Researcher: The site on our target, teleost Family with sequence similarity 50 member A, mixes greasy and aromatic side chains with acids and lysines along two helices and a connecting loop. How does a minibinder cover the first kind while accommodating the charges?

The target sequence is: MAQYKGAASEAGRAMQLMKKREKEREQLEQLKQKIAEDNMVKSNIDKKFSAHYDAVEAELKSSTVGLVTLNDMKAKQEALVKEREKQLAKKEQSKELQL

The starting binder is: SKERIKRFVLQAANYFLNDLIEEGDEEDAKQLINIVEKILKMIEEGDEEAREEIIKQAEEYGSENIVYIAKFLLKAVEKLKNR

This is the structural model for those sequences.
């Protein structure tokens, strides 16, 4: 089985090596950029976690904070839904009057 | 104590909920509440296997904010248990 050859001349072979080396350099630079971006994202997440944790801990240590219950949170979310439904009903009423 | 840990979870979750309410994000707010319910049940029952289920639920929902909040709350629970 015959094998296909690359460049037939010394100049052609040197050019292929230079292209390969340039491609490898570009791939390495892309990897370095990706690693730097991943490290920056991870550092920001860690800072955000610490800030949120410290804020919550300080609020609880004050001992003047009222207790939050799960029902309080459900009521807030349900109020948001009801407000959205009220606005949609007003929009349909206005649309009906334009007939 | 379980009560102290549960109070931290509720306070932290309420902090995030207030931001979601201001943005009008009712679906994320509903999902946050569901995750909090599961975390509170995990704390009360001592079911450590629920941790991975809760993270999976947040990831399947597909909000990066909800995934962060779920992981935050779970990490905080572990930190408070070790005190």
């Amino acid at each position: 089985m015959a094998q296909y050859k690359g460049a037939a001349s010394e100049a052609g072979r040197a050019m292929q090596l230079m292209k390969k080396r340039e491609k490898e350099r570009e791939q390495l630079e892309q990897l370095k950029q990706k690693i730097a971006e991943d490290n920056m994202v991870k550092s920001n997440i860690d800072k955000k976690f610490s800030a949120h944790y410290d804020a919550v801990e300080a609020e609880l240590k004050s001992s003047t904070v009222g207790l939050v219950t799960l029902n309080d949170m459900k009521a807030k979310q349900e109020a948001l839904v009801k407000e959205r439904e009220k606005q949609l009903a007003k929009k349909e009423q206005s649309k009906e009057l334009q007939l | 104590s379980k009560e102290r840990i549960k109070r931290f979870v509720l306070q932290a979750a309420n902090y995030f909920l207030n931001d979601l309410i201001e943005e009008g994000d009712e679906e994320d707010a509903k999902q946050l509440i569901n995750i909090v319910e599961k975390i509170l049940k995990m704390i009360e029952e001592g079911d450590e296997e629920a941790r991975e289920e809760i993270i999976k639920q947040a990831e399947e929902y597909g909000s990066e904010n909800i995934v962060y909040i779920a992981k935050f709350l779970l990490k905080a629970v572990e930190k408070l248990k070790n005190r």

Modeller: Mainly through its first, second and fourth helices. All structures and binding effects here are model predictions, not experimental findings. Mutations are always in the binder, and each design is compared with the parent, the best design so far.

Researcher: A29, in helix 2, grazes target Q77. In the computational model, does A29L tighten or loosen the complex?

Modeller: It tightens the modelled complex and is carried forward. Leucine rests against target Q77 and L80, probably filling space that alanine cannot reach.

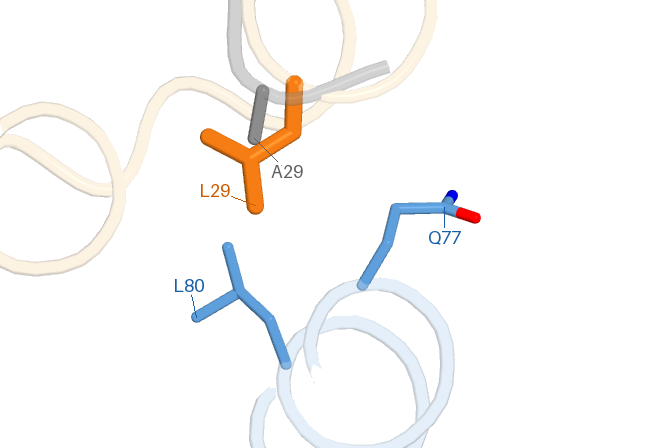
A29L beside target Q77 and L80, with the old side chain gray, the new one orange and target residues blue. Here and below, any dashes link polar atoms that lie close in one sampled model; the text goes by what most predictions agree on, which may be fewer bonds.

Researcher: Y15, in helix 1, lies against target H52 and V56. Is Y15N deleterious to binding?

Modeller: No, it is predicted to be neutral, and the parent stays. Asparagine hydrogen-bonds to target E59, perhaps offsetting the lost ring contacts.

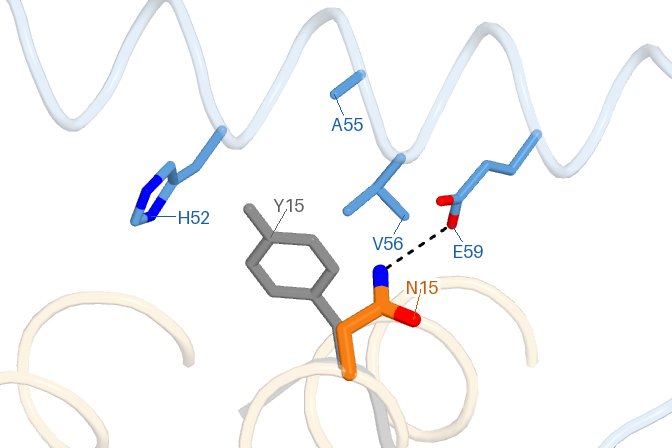
Y15N with target H52, A55, V56 and E59.

Researcher: E26, in helix 2, touches target V81. Is binding impaired by E26D?

Modeller: No, predicted binding is preserved, and the parent stays. Aspartate adds contact with target L80 and a salt bridge to target R84, without evident benefit.

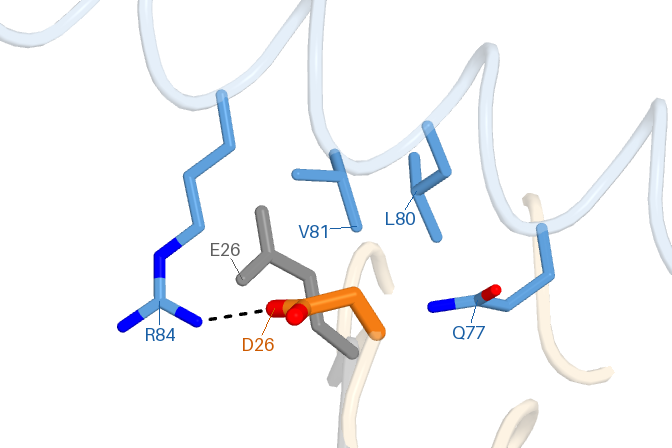
E26D with target L80, V81 and R84.

Researcher: K75, in helix 4, leans on target F49. Does K75N make the binder bind better?

Modeller: No, it is predicted to bind worse. The new arrangement is uncertain, but asparagine may be too short to replace lysine's hydrocarbon stem against the ring.

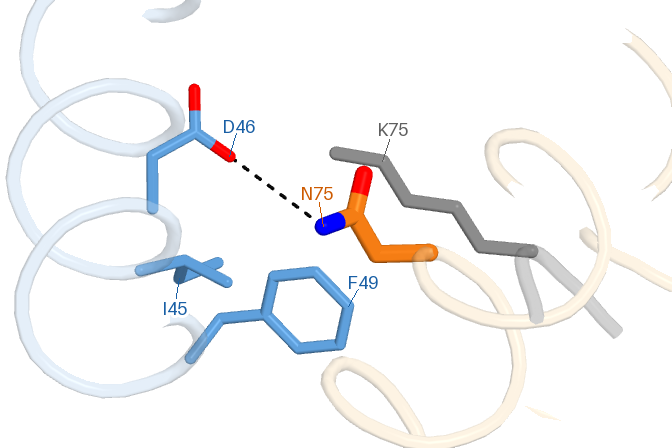
K75N with target I45, D46 and F49.

Researcher: In helix 1, A12 touches target V56, and L17 meets target M73 and K76. Do A12L and L17Q together tighten or loosen the complex?

Modeller: They tighten the modelled complex, and both join the parent. Leucine spans target H52, Y53 and V56, while glutamine keeps the old contacts and hydrogen-bonds to the target M73 backbone. Binder Q11 also gains a bond to the target V68 backbone. Better filling, new hydrogen bonds or both could be responsible.

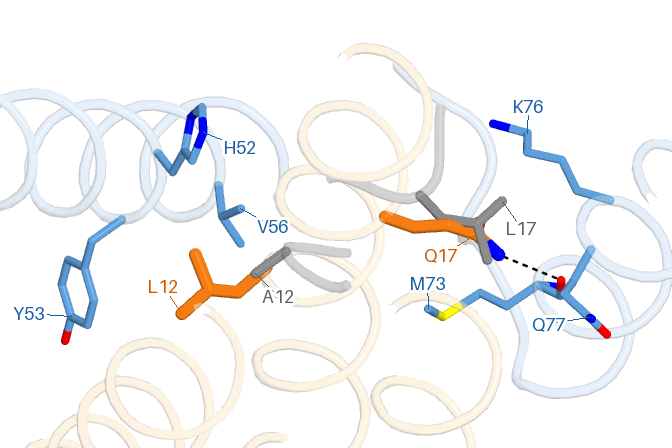
A12L and L17Q with target H52, Y53, V56, M73 and K76.

Researcher: N65, in helix 4, has no lasting target contact. Is N65R deleterious?

Modeller: No, it is neutral in the model, and the parent stays. Arginine finds no stable partner either, which probably explains that.

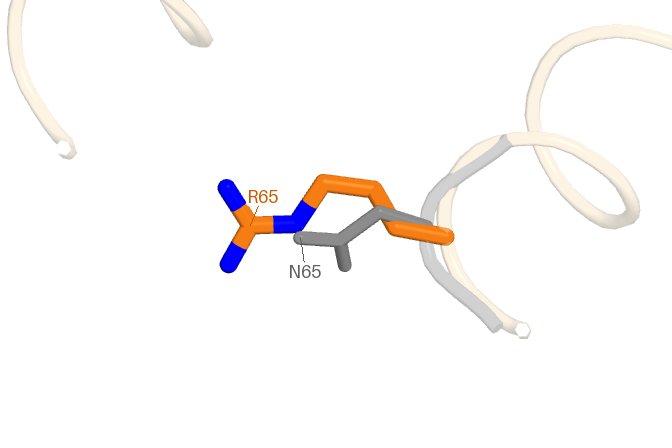
N65R, with no target residue near enough to draw.

Researcher: In helix 1, L10 contacts target T69 and L70, and L12 contacts target H52, Y53 and V56. Is binding impaired by L10S with L12Y?

Modeller: Yes, predicted binding is severely impaired. Neither new side chain can be placed reliably. Serine may give up nonpolar contact, or tyrosine may crowd its neighbours.

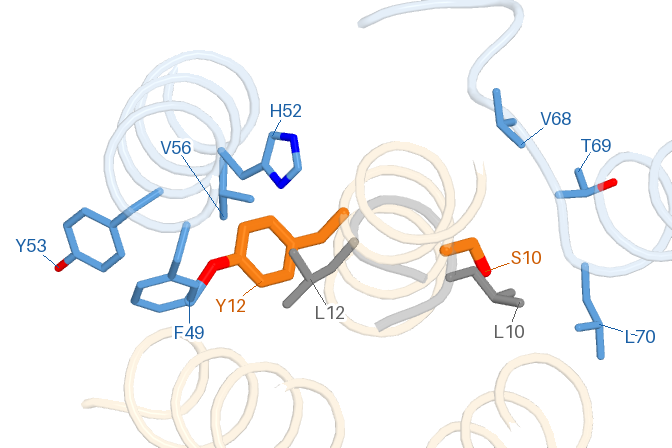
L10S and L12Y with target H52, Y53, V56, T69 and L70.

Researcher: Also in helix 1, F8 nestles among target Y53, V56, E57 and L60, and N14 touches target V68. Do F8R and N14I improve binding?

Modeller: No, predicted binding is far worse. Isoleucine still touches target V68, but arginine keeps only target E57, forming a salt bridge. Losing the ring's hydrophobic contacts is the likelier cause, though neither mutation is isolated.

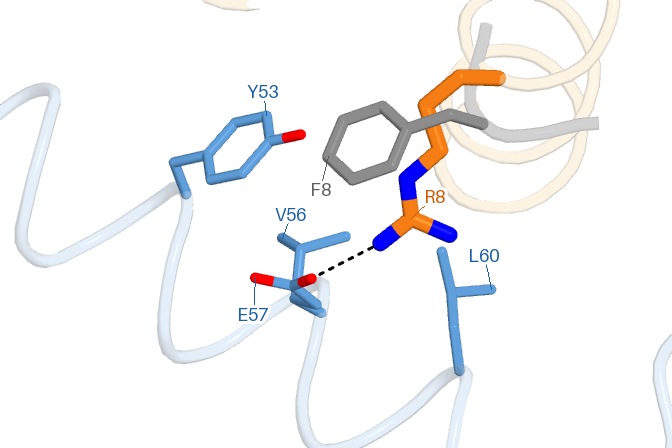
F8R with target Y53, V56, E57 and L60.

Researcher: Binder L29 now only brushes target Q77 and L80, while the binder's own L80, in helix 4, grazes target Y53. Do L29F and L80F tighten or loosen the complex?

Modeller: They loosen the modelled complex. Binder F29 meets target Q77 and L80, and binder F80 reaches target L60, but binder L12 loses target Y53. The added bulk may disturb the neighbouring fit.

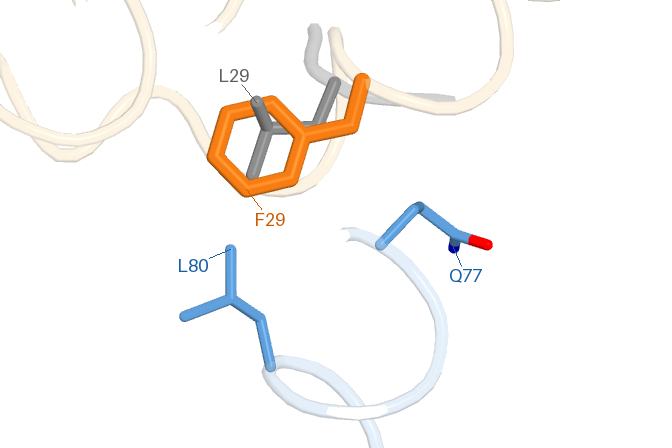
L29F with target Q77 and L80.

Researcher: D19, in helix 1, forms a salt bridge with target K48 and a hydrogen bond with target H52. Is D19N deleterious?

Modeller: Yes, strongly so in the prediction. Asparagine holds neither partner, the binder shifts, and its F8 and Q11 lose target V56. The size barely changes, so the carboxylate probably helps position the helix.

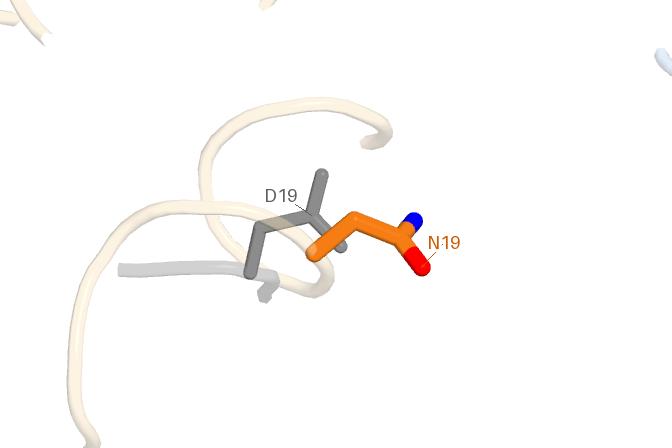
D19N, with the old binder overlaid on the new pose and no target residue near enough to draw.

Researcher: F72, in helix 4, sits against target F49 and Y53. Is binding impaired by F72N?

Modeller: Not at all; predicted binding is enhanced, and this becomes the parent. Asparagine keeps target F49 and hydrogen-bonds to target D46, while binder F16 gains target I45. A small polar residue may suit this border between aromatic and acidic surfaces, even though binder D19 loses its salt bridge.

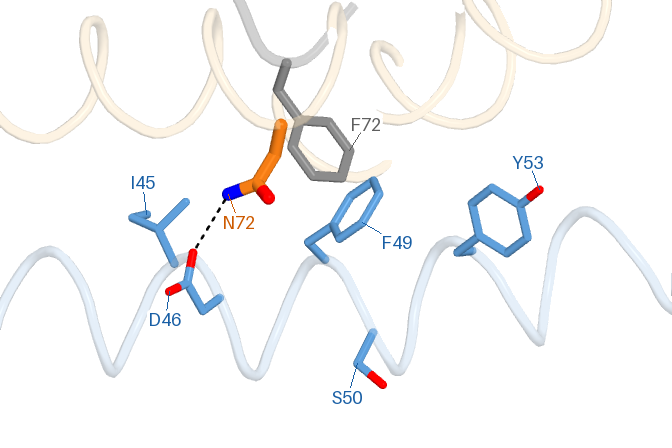
F72N with target I45, D46, F49 and Y53.

Researcher: Binder Q17 hydrogen-bonds to the target M73 backbone, and binder D19 touches target K48 and bonds to target H52. Do Q17F and D19E improve binding?

Modeller: No, predicted binding falls sharply. Phenylalanine contacts target M73, K76 and Q77 without the backbone bond, while glutamate keeps its partners and salt-bridges target K48. The lost bond or the longer acid could be responsible.

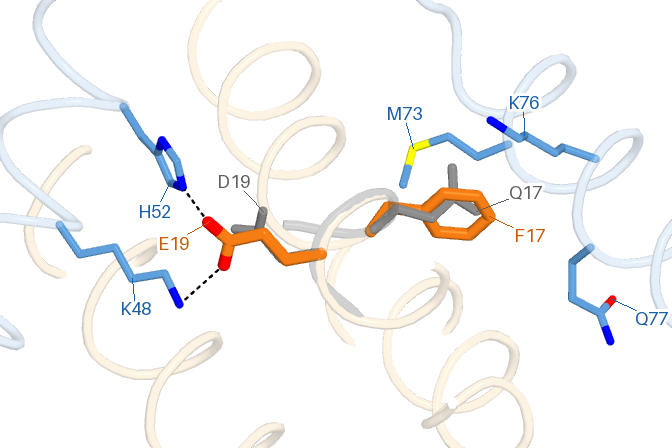
Q17F and D19E with target K48, H52, M73, K76 and Q77.

Researcher: Binder E26 now touches target V81 and salt-bridges target R84, and binder N65 skims target V41 and I45. Do E26D and N65D tighten or loosen the complex?

Modeller: They loosen the modelled complex greatly. Binder D26 keeps the bridge, and binder D65 has no stable contact. Since E26D is neutral in an earlier parent, suspicion falls on N65D, perhaps through repulsion from target acids, but the contacts do not establish that.

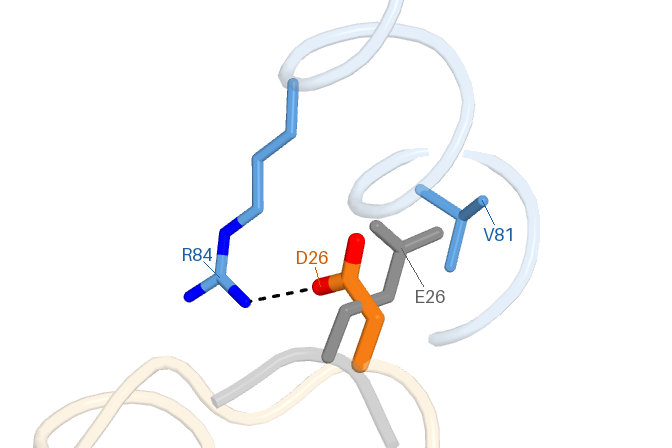
E26D with target V81 and R84.

Researcher: In helix 4, Y68 hydrogen-bonds to target D38 and touches target K42 and I45, while K75 rests on target F49. Is Y68F with K75Y deleterious?

Modeller: Yes, highly deleterious in the model. Binder F68 trades those partners for target D46, while binder Y75 stays on target F49. Binder L12 and E23 lose contacts too, so the pair may change how the helices sit.

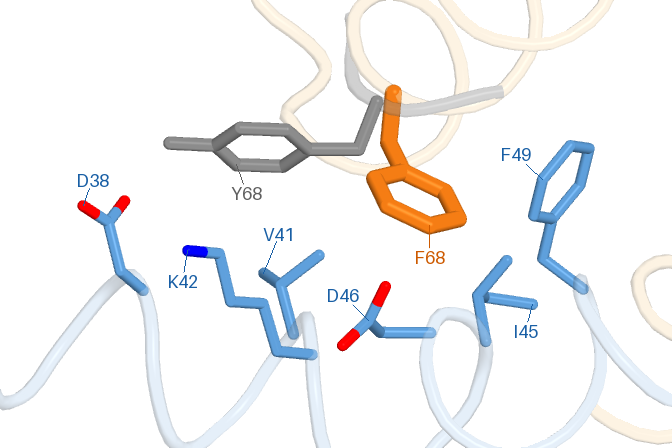
Y68F with target D38, K42, I45 and D46.

Researcher: In helix 1, L10 meets target T69 and L70, and E23 salt-bridges target K48. Is binding impaired by L10F with E23S?

Modeller: Yes, predicted binding is impaired. Phenylalanine retains only target L70, and serine loses the bridge, although binder D19 regains its own. Either poorer shape or lost charge could account for it.

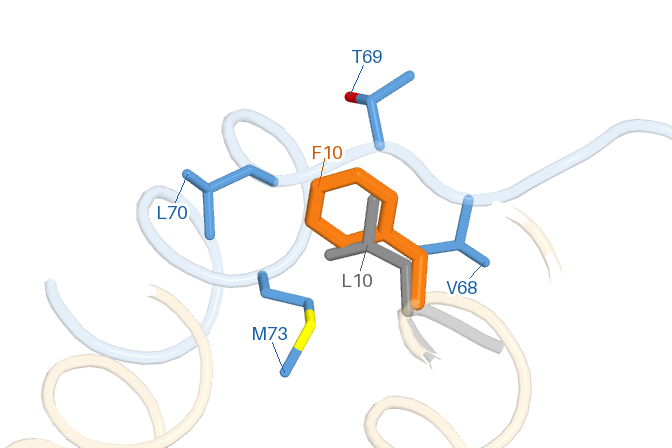
L10F with target V68, T69, L70 and M73.

Researcher: V36, in helix 2, just reaches target L70. Does V36M make the binder bind better?

Modeller: No, predicted binding stays about the same, and the parent stands. Methionine's contact is equally marginal, suggesting a peripheral position.

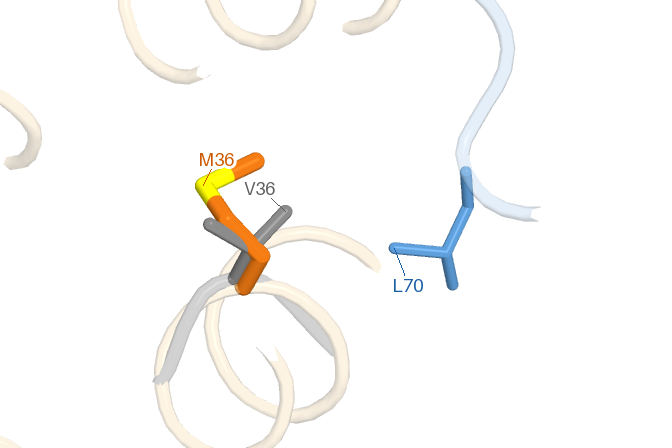
V36M with target L70.

Researcher: Binder L29 brushes target Q77 and L80, and I69, in helix 4, rests on target I45. Do L29Q and I69T tighten or loosen the complex?

Modeller: Neither; modelled binding is about the same, so the parent stays. Glutamine contacts target Q77, threonine only grazes target I45, and binder N14 gains a hydrogen bond to target K76. Gains and losses may cancel.

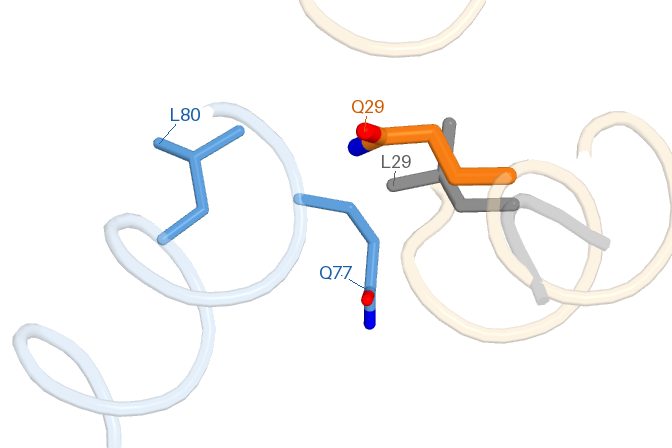
L29Q with target Q77 and L80.

Researcher: R7, in helix 1, lies on target L67, and binder Y68 bonds to target D38 and touches target K42 and I45. Is R7Q with Y68E deleterious?

Modeller: No, it is predicted to be advantageous, and both are kept. Glutamine retains target L67 and hydrogen-bonds to the target V68 backbone, while binder Q11 adds a bond to the target G66 backbone. Glutamate contacts target K42 and I45, despite the like charge of target D46 nearby. A better grip on the loop may explain the gain, but neither mutation can be credited alone.

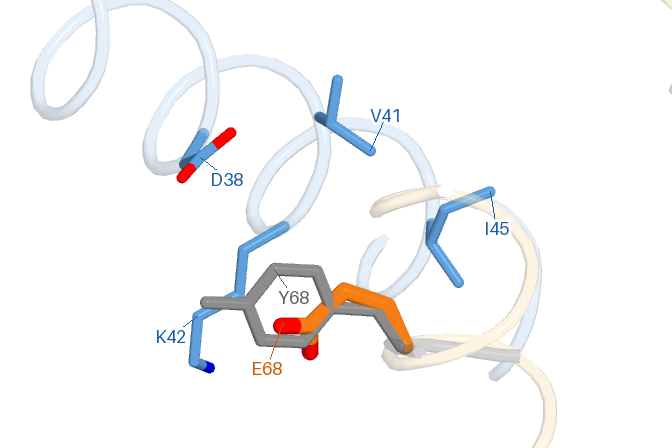
Y68E with target D38, V41, K42 and I45.

Researcher: Which design is best overall?

Modeller: That last one, combining R7Q, A12L, L17Q, A29L, Y68E and F72N. It is predicted to bind far better than the start, with a confidently modelled interface.

Its sequence is: SKERIKQFVLQLANYFQNDLIEEGDEEDLKQLINIVEKILKMIEEGDEEAREEIIKQAEEYGSENIVEIAKNLLKAVEKLKNR

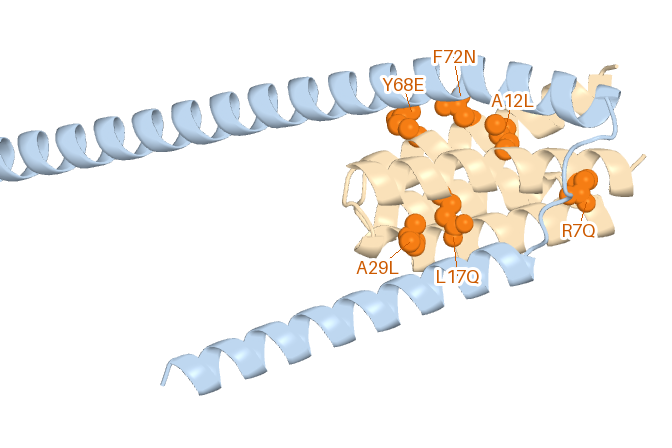
The final complex, with the target pale blue, the binder pale orange and side chains that differ from the start as orange spheres.

Researcher: So what does this target want from a binder?

Modeller: The predictions favor a hydrophobic centre on helix 1, with binder F8 and L12 against target Y53 and V56, and binder L10 against target L70. Around it, they favor glutamines at binder positions 7, 11 and 17 that hydrogen-bond to the target backbone, and the acids D19 and E23 near target K48. Elsewhere on the binder, they prefer leucine to alanine at 29, asparagine at 72 beside target D46, and lysine's long stem at 75 over target F49.

They argue against neutralizing binder D19 or shortening K75 to asparagine. Less certainly, because the mutations come in pairs, they disfavor arginine at binder position 8, serine at 10, an acid at 65, and new aromatic rings where leucine, glutamine or lysine already fits.